The target was ribosomal RNA small subunit methyltransferase G, a bacterial protein.

Target sequence: MNNQEKLKVFTDLLRGASWRAVGWRDVDQILELGVLDSHYAFKNLDLFEKKEFKLWLDVGSGNGLNAIPLALMFPDWKGVFVEKNFKKADWLKETLNFLDMHYEVLNFDVRKMVEKPDRYDVITARALFPPNIAFKTLSPLLNKNGFLILFCGKDASVASNKKFKIMTHDYEIDAFGENRKLIIAIKL

Starting minibinder: SEKEERKKELFEILYRIMRPLMRRYDEMKAKAKSEEGKKKVKLFREIVLALYFFMVKLIDKLFEED

Structure prediction before any mutation:
Amino acid sequence: MNNQEKLKVFTDLLRGASWRAVGWRDVDQILELGVLDSHYAFKNLDLFEKKEFKLWLDVGSGNGLNAIPLALMFPDWKGVFVEKNFKKADWLKETLNFLDMHYEVLNFDVRKMVEKPDRYDVITARALFPPNIAFKTLSPLLNKNGFLILFCGKDASVASNKKFKIMTHDYEIDAFGENRKLIIAIKL
Amino acid sequence: SEKEERKKELFEILYRIMRPLMRRYDEMKAKAKSEEGKKKVKLFREIVLALYFFMVKLIDKLFEED
């Protein structure tokens, strides 16, 4: 299967799963916004080459709505997806295996990973923690010069931090007029 | 709409059919050690995937406007 077919299989399966109390009328919009978010976030942002190897951790991966499109965009990222909710982690693991996508899924609390430091080149999270808490919680897992990338709403803000070079990147999901923000922190 | 609600119901049925088969695939993959066993697991996935595409094609056909 190519990336477009994988995304279609993924979104069809997720549409059927009915795991959240979301109105049936809004499911398609939620899926489209979720899948399109990573595309528009990186459309005009040259942080990474498409075929660049990275050790990747996706935090709070949930049903894979952010992680799977990212994995398809950056196929040479070798990754671990961590999700605390068992049902979500189990579903994600089954789905990744069926899509022939080779990512480790940990049903685990990311805060406990600092006791077993595996250092990553890229850490991604969608609105799991406030930015200051995310920096404190996730910094021990990040390599020097590694990237912490937070997918946030348009109004998110972050204080300066001596341990990081911090940038923000505003973008719009054109089809929906939805304004979003990446907070990007490079560990010094 | 009532048409959109029926389509969503068919995708729920699709998922309820697919999930046990995907779990069976995971079980078979975890146990396969020989090359023959691995070939059977690969064939099973291709069959499950063919079933998926067939069901989606039927759903799409049922909801064509023409």
């Amino acid at each position: 299967m190519n990336n477009q077919e994988k995304l279609k299989v993924f979104t069809d399966l997720l549409r059927g799963a009915s795991w959240r109390a979301v109105g049936w009328r809004d499911v398609d919009q939620i899926l489209e916004l979720g899948v399109l978010d990573s595309h528009y976030a990186f459309k005009n942002l040259d942080l990474f080459e498409k075929k660049e190897f990275k050790l990747w951790l996706d935090v709070g991966s949930g049903n894979g709505l952010n992680a799977i499109p990212l994995a398809l965009m950056f196929p040479d990222w070798k990754g671990v997806f961590v999700e605390k909710n068992f049902k979500k982690a189990d579903w994600l693991k089954e789905t990744l295996n069926f899509l022939d996508m080779h990512y480790e899924v940990l049903n685990f609390d990311v805060r406990k990973m600092v006791e077993k430091p595996d250092r990553y080149d890229v850490i991604t999270a969608r609105a799991l923690f406030p930015p200051n808490i995310a920096f404190k919680t996730l910094s021990p897992l990040l390599n020097k010069n590694g990237f912490l990338i937070l997918f946030c709403g348009k109004d998110a803000s972050v204080a300066s931090n001596k341990k990081f070079k911090i940038m923000t990147h505003d973008y719009e999901i054109d089809a929906f007029g939805e304004n979003r923000k990446l907070i990007i922190a490079i560990k010094l | 709409s009532e048409k959109e609600e029926r389509k969503k119901e068919l995708f729920e049925i699709l998922y309820r059919i697919m999930r046990p088969l995907m779990r069976r695939y995971d079980e078979m993959k975890a146990k396969a050690k020989s090359e023959e066993g691995k070939k059977k697991v690969k064939l099973f996935r291709e069959i499950v995937l063919a079933l998926y595409f067939f069901m989606v094609k039927l759903i799409d056909k049922l909801f064509e406007e023409d």

All structures and binding effects described here were computed rather than measured, and may be mistaken.

With Tyr25Arg + Arg45Lys, the binder was predicted to hold the target far less firmly than the starting design did. Its Tyr25, on the first helix, had rested against target Asn97 and Phe98, while Arg45, on the second, touched Phe98 and hydrogen-bonded to its backbone. The variant could not be placed reliably, perhaps because flexible, charged side chains enclosed that phenyl ring poorly.

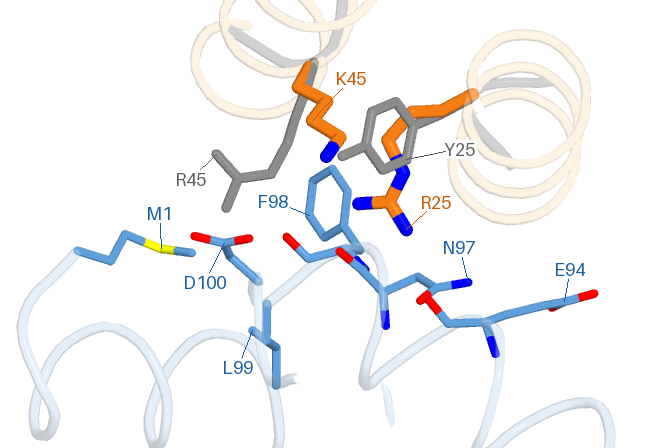
Tyr25Arg + Arg45Lys overlaid on the earlier pose near target Asn97 and Phe98, with old side chains gray, new ones orange and target residues blue. Throughout, dashed lines are the polar contacts of just the one model drawn; the discussion ignores those that don't recur across predictions.

Predicted binding after Glu12Gln + Tyr25Leu deteriorated sharply, and the binder's position became uncertain. Its Glu12 had only grazed target Gly16, so I would suspect the loss of Tyr25, whose broad ring may have covered target Phe98 better than leucine could. The paired mutations left that unproven.

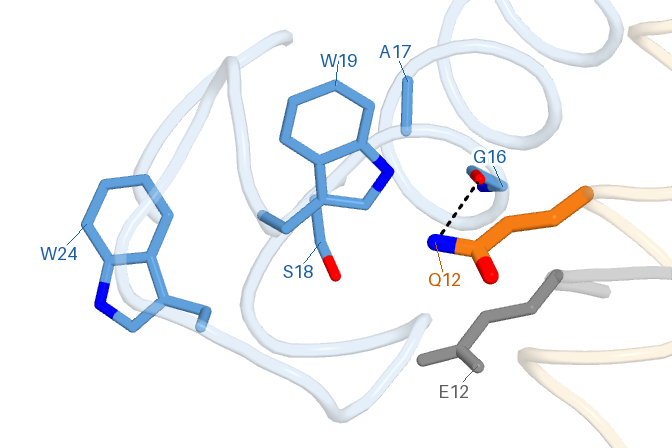
Glu12Gln near target Gly16, Ala17 and Trp19.

For Lys29Leu + Arg45Met, the calculation gave much weaker binding, with no dependable arrangement of the complex. Binder Lys29 had been at the fringe, brushing target Asn97 and His102. Methionine could offer a greasy surface at position 45, but could not reproduce arginine's hydrogen bond to the backbone of target Phe98.

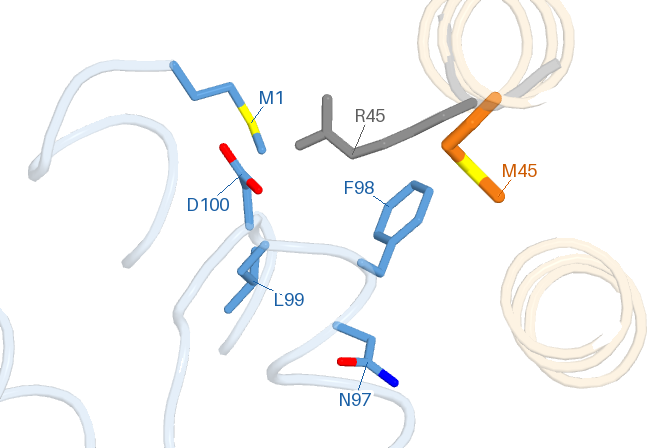
Arg45Met overlaid on the earlier pose beside target Phe98 and Asp100.

With Met18Gln + Leu49Ala, the modelled grip on the target was far looser, and no convincing pose emerged. Binder Met18 had lain against target Leu13 and Phe98, and Leu49 against target Met1 and Phe98. Making one polar and shortening the other probably stripped hydrophobic cover from Phe98 on both helices at once.

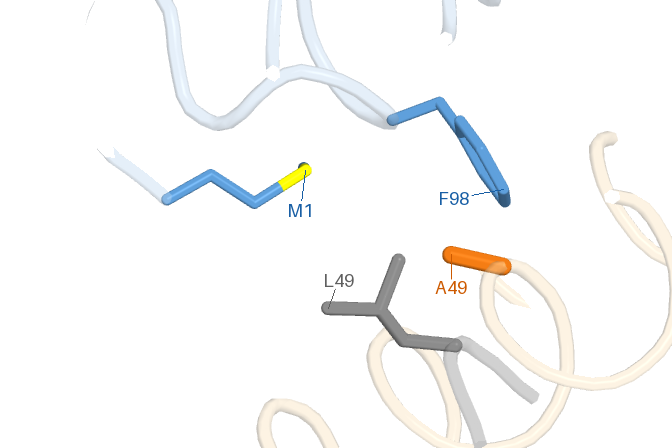
Leu49Ala beside target Met1 and Phe98.

Expected binding after Tyr15Val + Asp26His declined. Binder Tyr15 had stretched across target Leu13, Gly16 and Ala17 to Trp91, with which it also formed a hydrogen bond; valine reached only Leu13 and Gly16. His26 kept aspartate's hydrogen bond to target Asn97, though less of the surrounding contact. The missing tyrosine seemed the likelier cost, although binder Arg19 also lost its salt bridge to target Asp90.

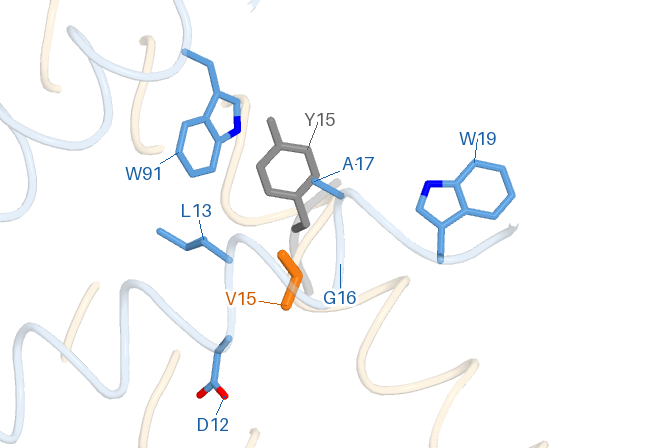
Tyr15Val among target Leu13, Gly16, Ala17 and Trp91.

Phe11Leu + Arg19Lys gave weaker computed binding. The binder's Phe11 ring had leaned on target Asp12 and Arg15, whereas leucine merely skimmed Arg15 and Gly16. Binder Arg19 had paired with both Asp90 and Glu94 of the target, but lysine kept only Glu94, plausibly because its compact amino group could not span the acids as a guanidinium did.

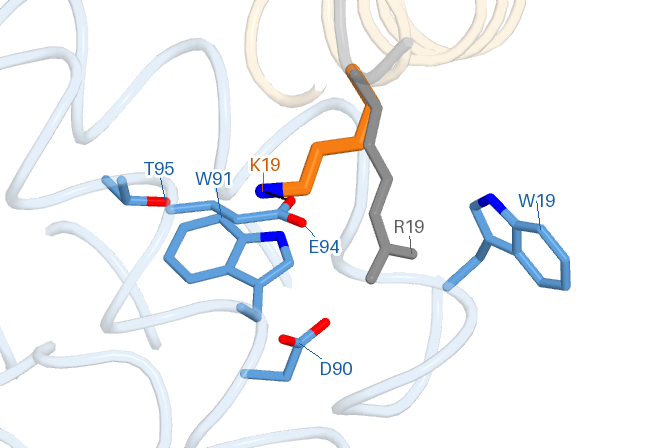
Arg19Lys near target Asp90, Trp91 and Glu94.

With Phe11Asp + Tyr15Gln, the binder was expected to hold the target much more weakly, and its placement was unresolved. Both aromatic rings facing the target's Asp12 to Ala17 stretch were gone. The new aspartate may also have been repelled by target Asp12, despite having Arg15 nearby.

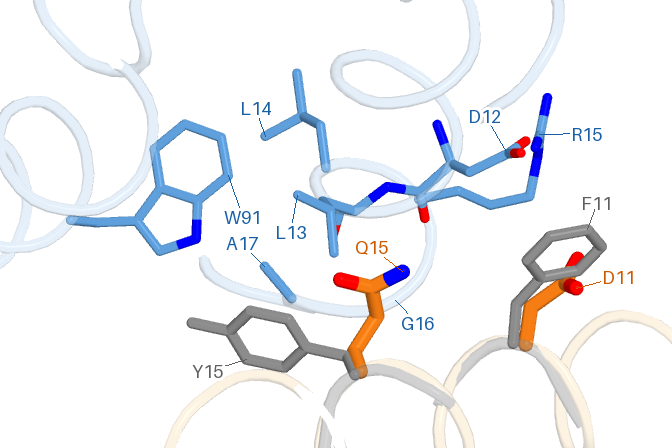
Phe11Asp + Tyr15Gln overlaid on the earlier pose by target Asp12, Arg15 and Trp91.

Modelled binding after Arg19Leu + Met22Phe fell steeply, leaving no trustworthy pose. Leucine could not replace the salt bridges to target Asp90 and Glu94. Binder Met22 had fitted against target Leu13 and Phe98, where a rigid ring may have been harder to accommodate than a pliable methionine.

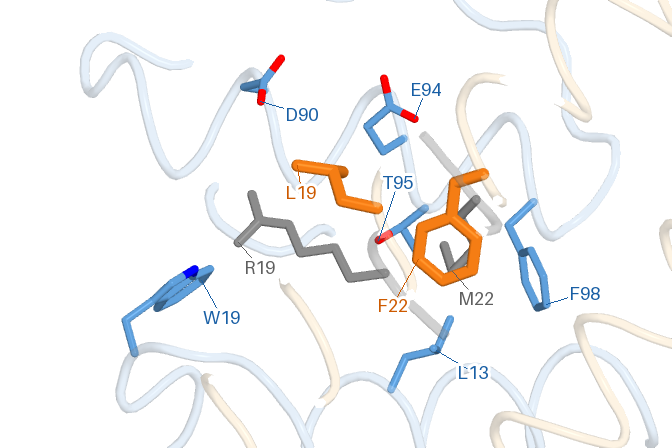
Arg19Leu + Met22Phe near target Leu13, Asp90, Glu94 and Phe98.

The prediction for Lys8Gln + Arg45His was much tighter binding, and this design became the current lead. Binder Lys8 had hardly reached target Arg25 and Asp26. Gln8 nestled among target Arg15, Trp19, Trp24 and Val27, hydrogen-bonding to Arg15 and Asp28, with a backbone hydrogen bond to Trp19. A neutral amide probably suited this mixture of charges and rings better than lysine. Nearby, binder Glu4 and Glu5 gained contact with target Trp24, and Glu5 with Trp19 too. His45 preserved arginine's contact and backbone hydrogen bond with target Phe98. The visible gains thus clustered around Gln8, but neither mutation was tested alone.

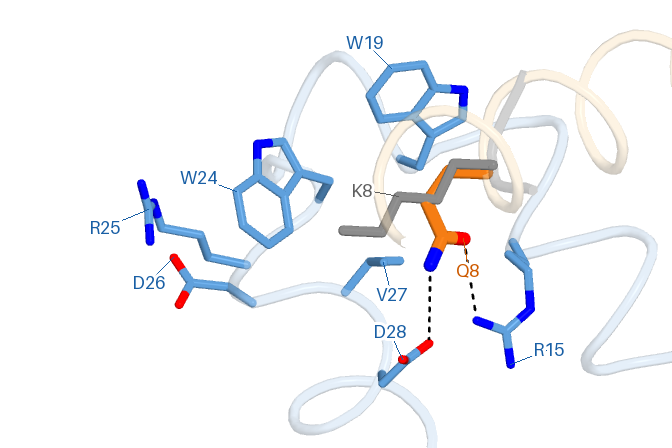
Lys8Gln among target Arg15, Trp19, Trp24, Val27 and Asp28.

With Glu5Arg + His45Gln, the predicted hold was far weaker than the current lead's. Binder Glu5 had lain against target Trp19 and Trp24; arginine only brushed Trp24, and binder Gln8 lost its hydrogen bond to target Arg15. Gln45 retained the interactions with target Phe98 and added a hydrogen bond to Asp100, so the contacts pointed more toward trouble around position 5.

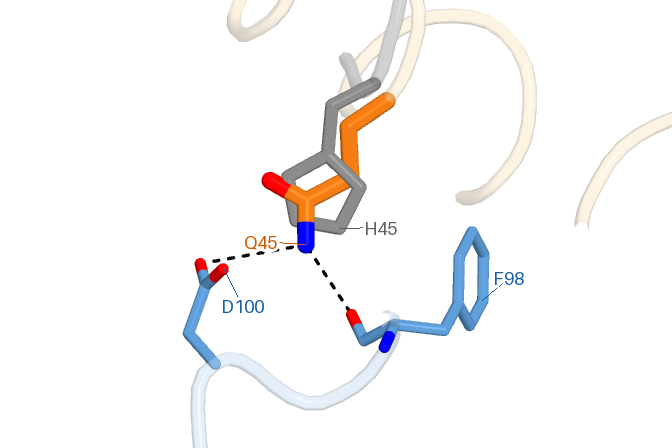
His45Gln beside target Phe98 and Asp100.

Computed binding after Phe11Leu + Lys57Ala deteriorated greatly. Binder Leu11 still touched target Arg15 but no longer Asp12, and Gln8 again lost its hydrogen bond to that arginine. Neither lysine nor alanine at binder position 57 engaged the target consistently. Together with the earlier Phe11Leu design, this suggested that the ring mattered, though an indirect effect of Lys57Ala remained possible.

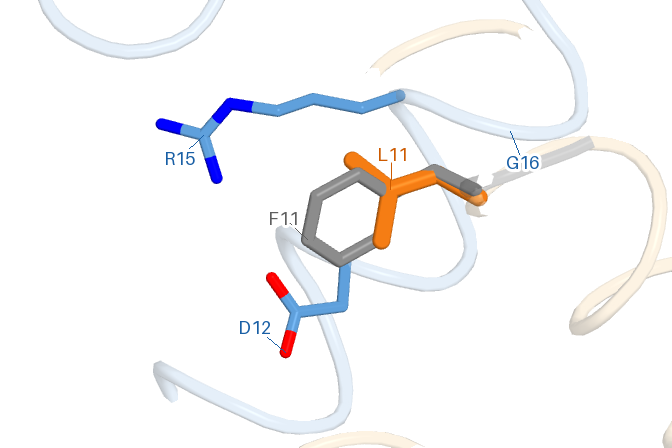
Phe11Leu near target Asp12, Arg15 and Gly16.

For Glu9Arg + Tyr15Gln, the model gave far weaker binding and could not settle on a pose. Binder Glu9 had touched target Trp19, and arginine reversed its charge. Glutamine at binder position 15 could still make hydrogen bonds, but lacked the flat surface that tyrosine had laid over target Leu13, Gly16 and Ala17.

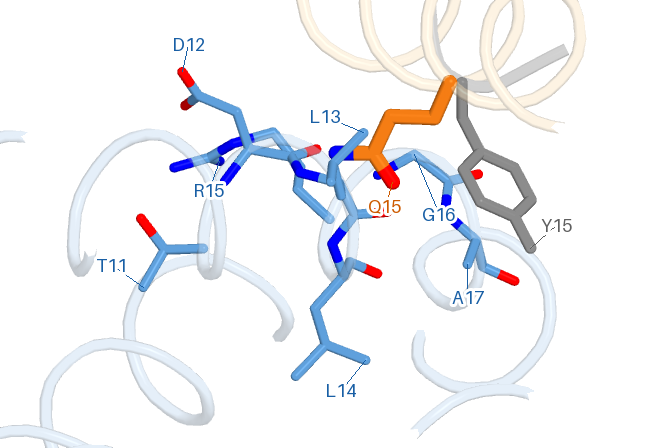
Tyr15Gln overlaid on the earlier pose by target Leu13, Gly16 and Ala17.

With Tyr25Lys + Asp26Glu, the binder was predicted to hold the target less firmly. Its Lys25 made a salt bridge to target Asp100 and a hydrogen bond to the Asn97 backbone, but gave up tyrosine's contact with Phe98. Glu26 lost aspartate's interactions with target Asn97 while staying unfavorably close to Glu94. Farther away, binder Glu4 and Glu5 left the target tryptophans. The new polar links apparently did not repay these losses.

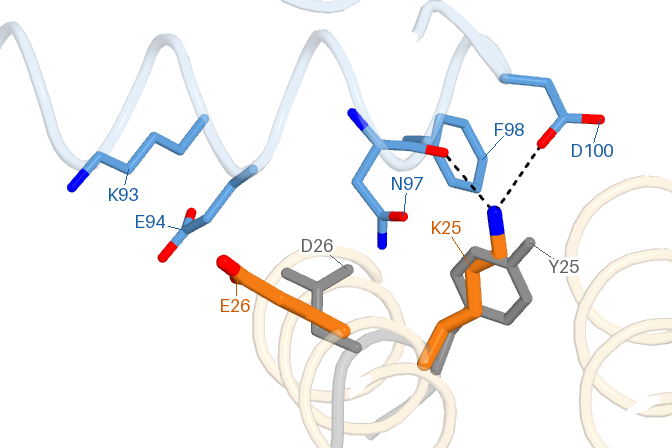
Tyr25Lys + Asp26Glu near target Glu94, Asn97, Phe98 and Asp100.

Expected binding after Glu12Arg + Arg23Tyr dropped markedly. In the current lead, binder Glu12 hydrogen-bonded to target Trp19 and formed a salt bridge with Arg20; arginine instead sat near the like charge of target Arg25. Tyr23 scarcely reached target Glu94, arginine's former salt-bridge partner. Each mutation removed a complementary charge pair, so either could have been responsible.

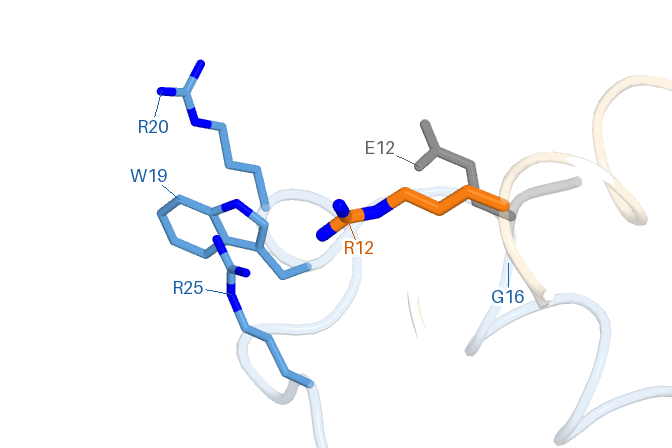
Glu12Arg near target Trp19, Arg20 and Arg25.

Glu12Ala + Met18Arg yielded much weaker computed binding, without a credible pose. Alanine could not maintain the binder's polar links to target Trp19 and Arg20. Arginine at binder position 18 presumably brought a charge against target Leu13 and Phe98, an oily patch with little to compensate for the water it would have to shed.

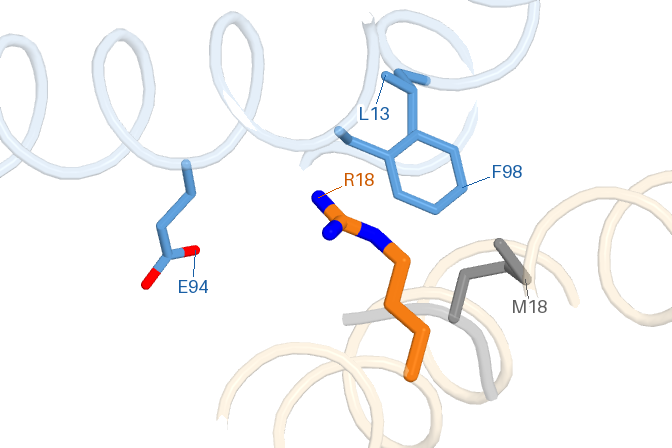
Met18Arg near target Leu13, Glu94 and Phe98.

With Glu12Leu + Tyr15Arg, the modelled hold on the target was far weaker. Binder Leu12 just grazed target Gly16, abandoning Trp19 and Arg20. The binder's new Arg15 looked well connected, touching target Trp91, pairing with Glu94 and hydrogen-bonding to Thr95, yet it no longer covered Leu13, Gly16 and Ala17. As with valine and glutamine, losing tyrosine's broad footprint may have been costly.

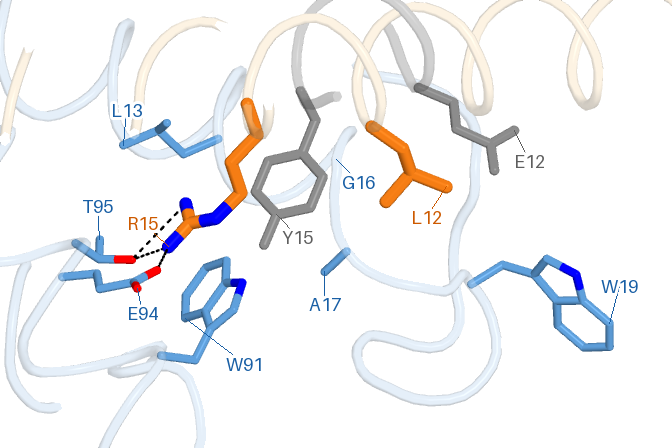
Glu12Leu + Tyr15Arg near target Gly16, Trp19, Trp91, Glu94 and Thr95.

Predicted binding after Asp26Glu + Tyr52Phe improved, and both mutations were kept. On the binder's second helix, Phe52 gave up tyrosine's hydrogen bond to target Asp12 but still touched Val9 and Asp12 and now reached Leu13, perhaps settling more snugly without the hydroxyl. Binder Glu26 rested on target Asn97 without aspartate's hydrogen bond, and was no longer close to the like charge of Glu94. Binder Tyr25 gained a hydrogen bond to target Asp100, and Lys29 one to the Asn97 backbone, although Glu4 and Glu5 lost their tryptophan contacts. Asp26Glu had also appeared in a weaker design, so its own contribution remained unclear.

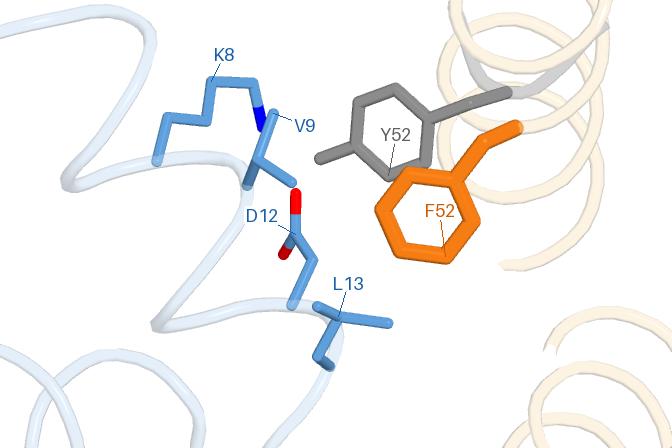
Tyr52Phe beside target Val9, Asp12 and Leu13.

That design was the best overall. It carried Lys8Gln + Asp26Glu + Arg45His + Tyr52Phe, had a confidently modelled interface, and was predicted to bind far better than the starting minibinder.

Final sequence: SEKEERKQELFEILYRIMRPLMRRYEEMKAKAKSEEGKKKVKLFHEIVLALFFFMVKLIDKLFEED

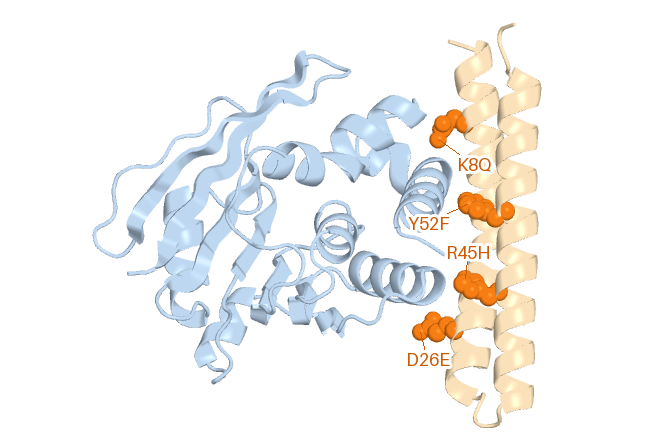
The final complex, with the target pale blue, the binder pale orange and the side chains that differ from the start as orange spheres.

Taken together, the predictions favored a binder that covered the target's hydrophobic patch at Val9, Leu13 and Phe98 with nonpolar side chains: Met18, Met22, Val48, Leu49 and Phe52. They favored aromatic rings at binder positions 11, 15 and 25, facing target Arg15, Trp91 and Phe98 respectively, and a hydrogen-bond donor at 45, histidine in the best design, for the Phe98 backbone. Around that core, they favored a neutral amide at binder position 8 beside target Arg15 and Trp19, arginines at 19 and 23 opposite the target's Asp90 and Glu94 patch, and retaining Glu12, with Glu26 and Lys29 meeting target Asn97.

The changes to avoid were polar or undersized residues in the hydrophobic core, a bulky ring at binder position 22, arginine in place of the glutamates at 5, 9 and 12, and trading those interface aromatics for extra salt bridges. Because the mutations always came in pairs, each of these preferences remained an inference from the modelled complexes.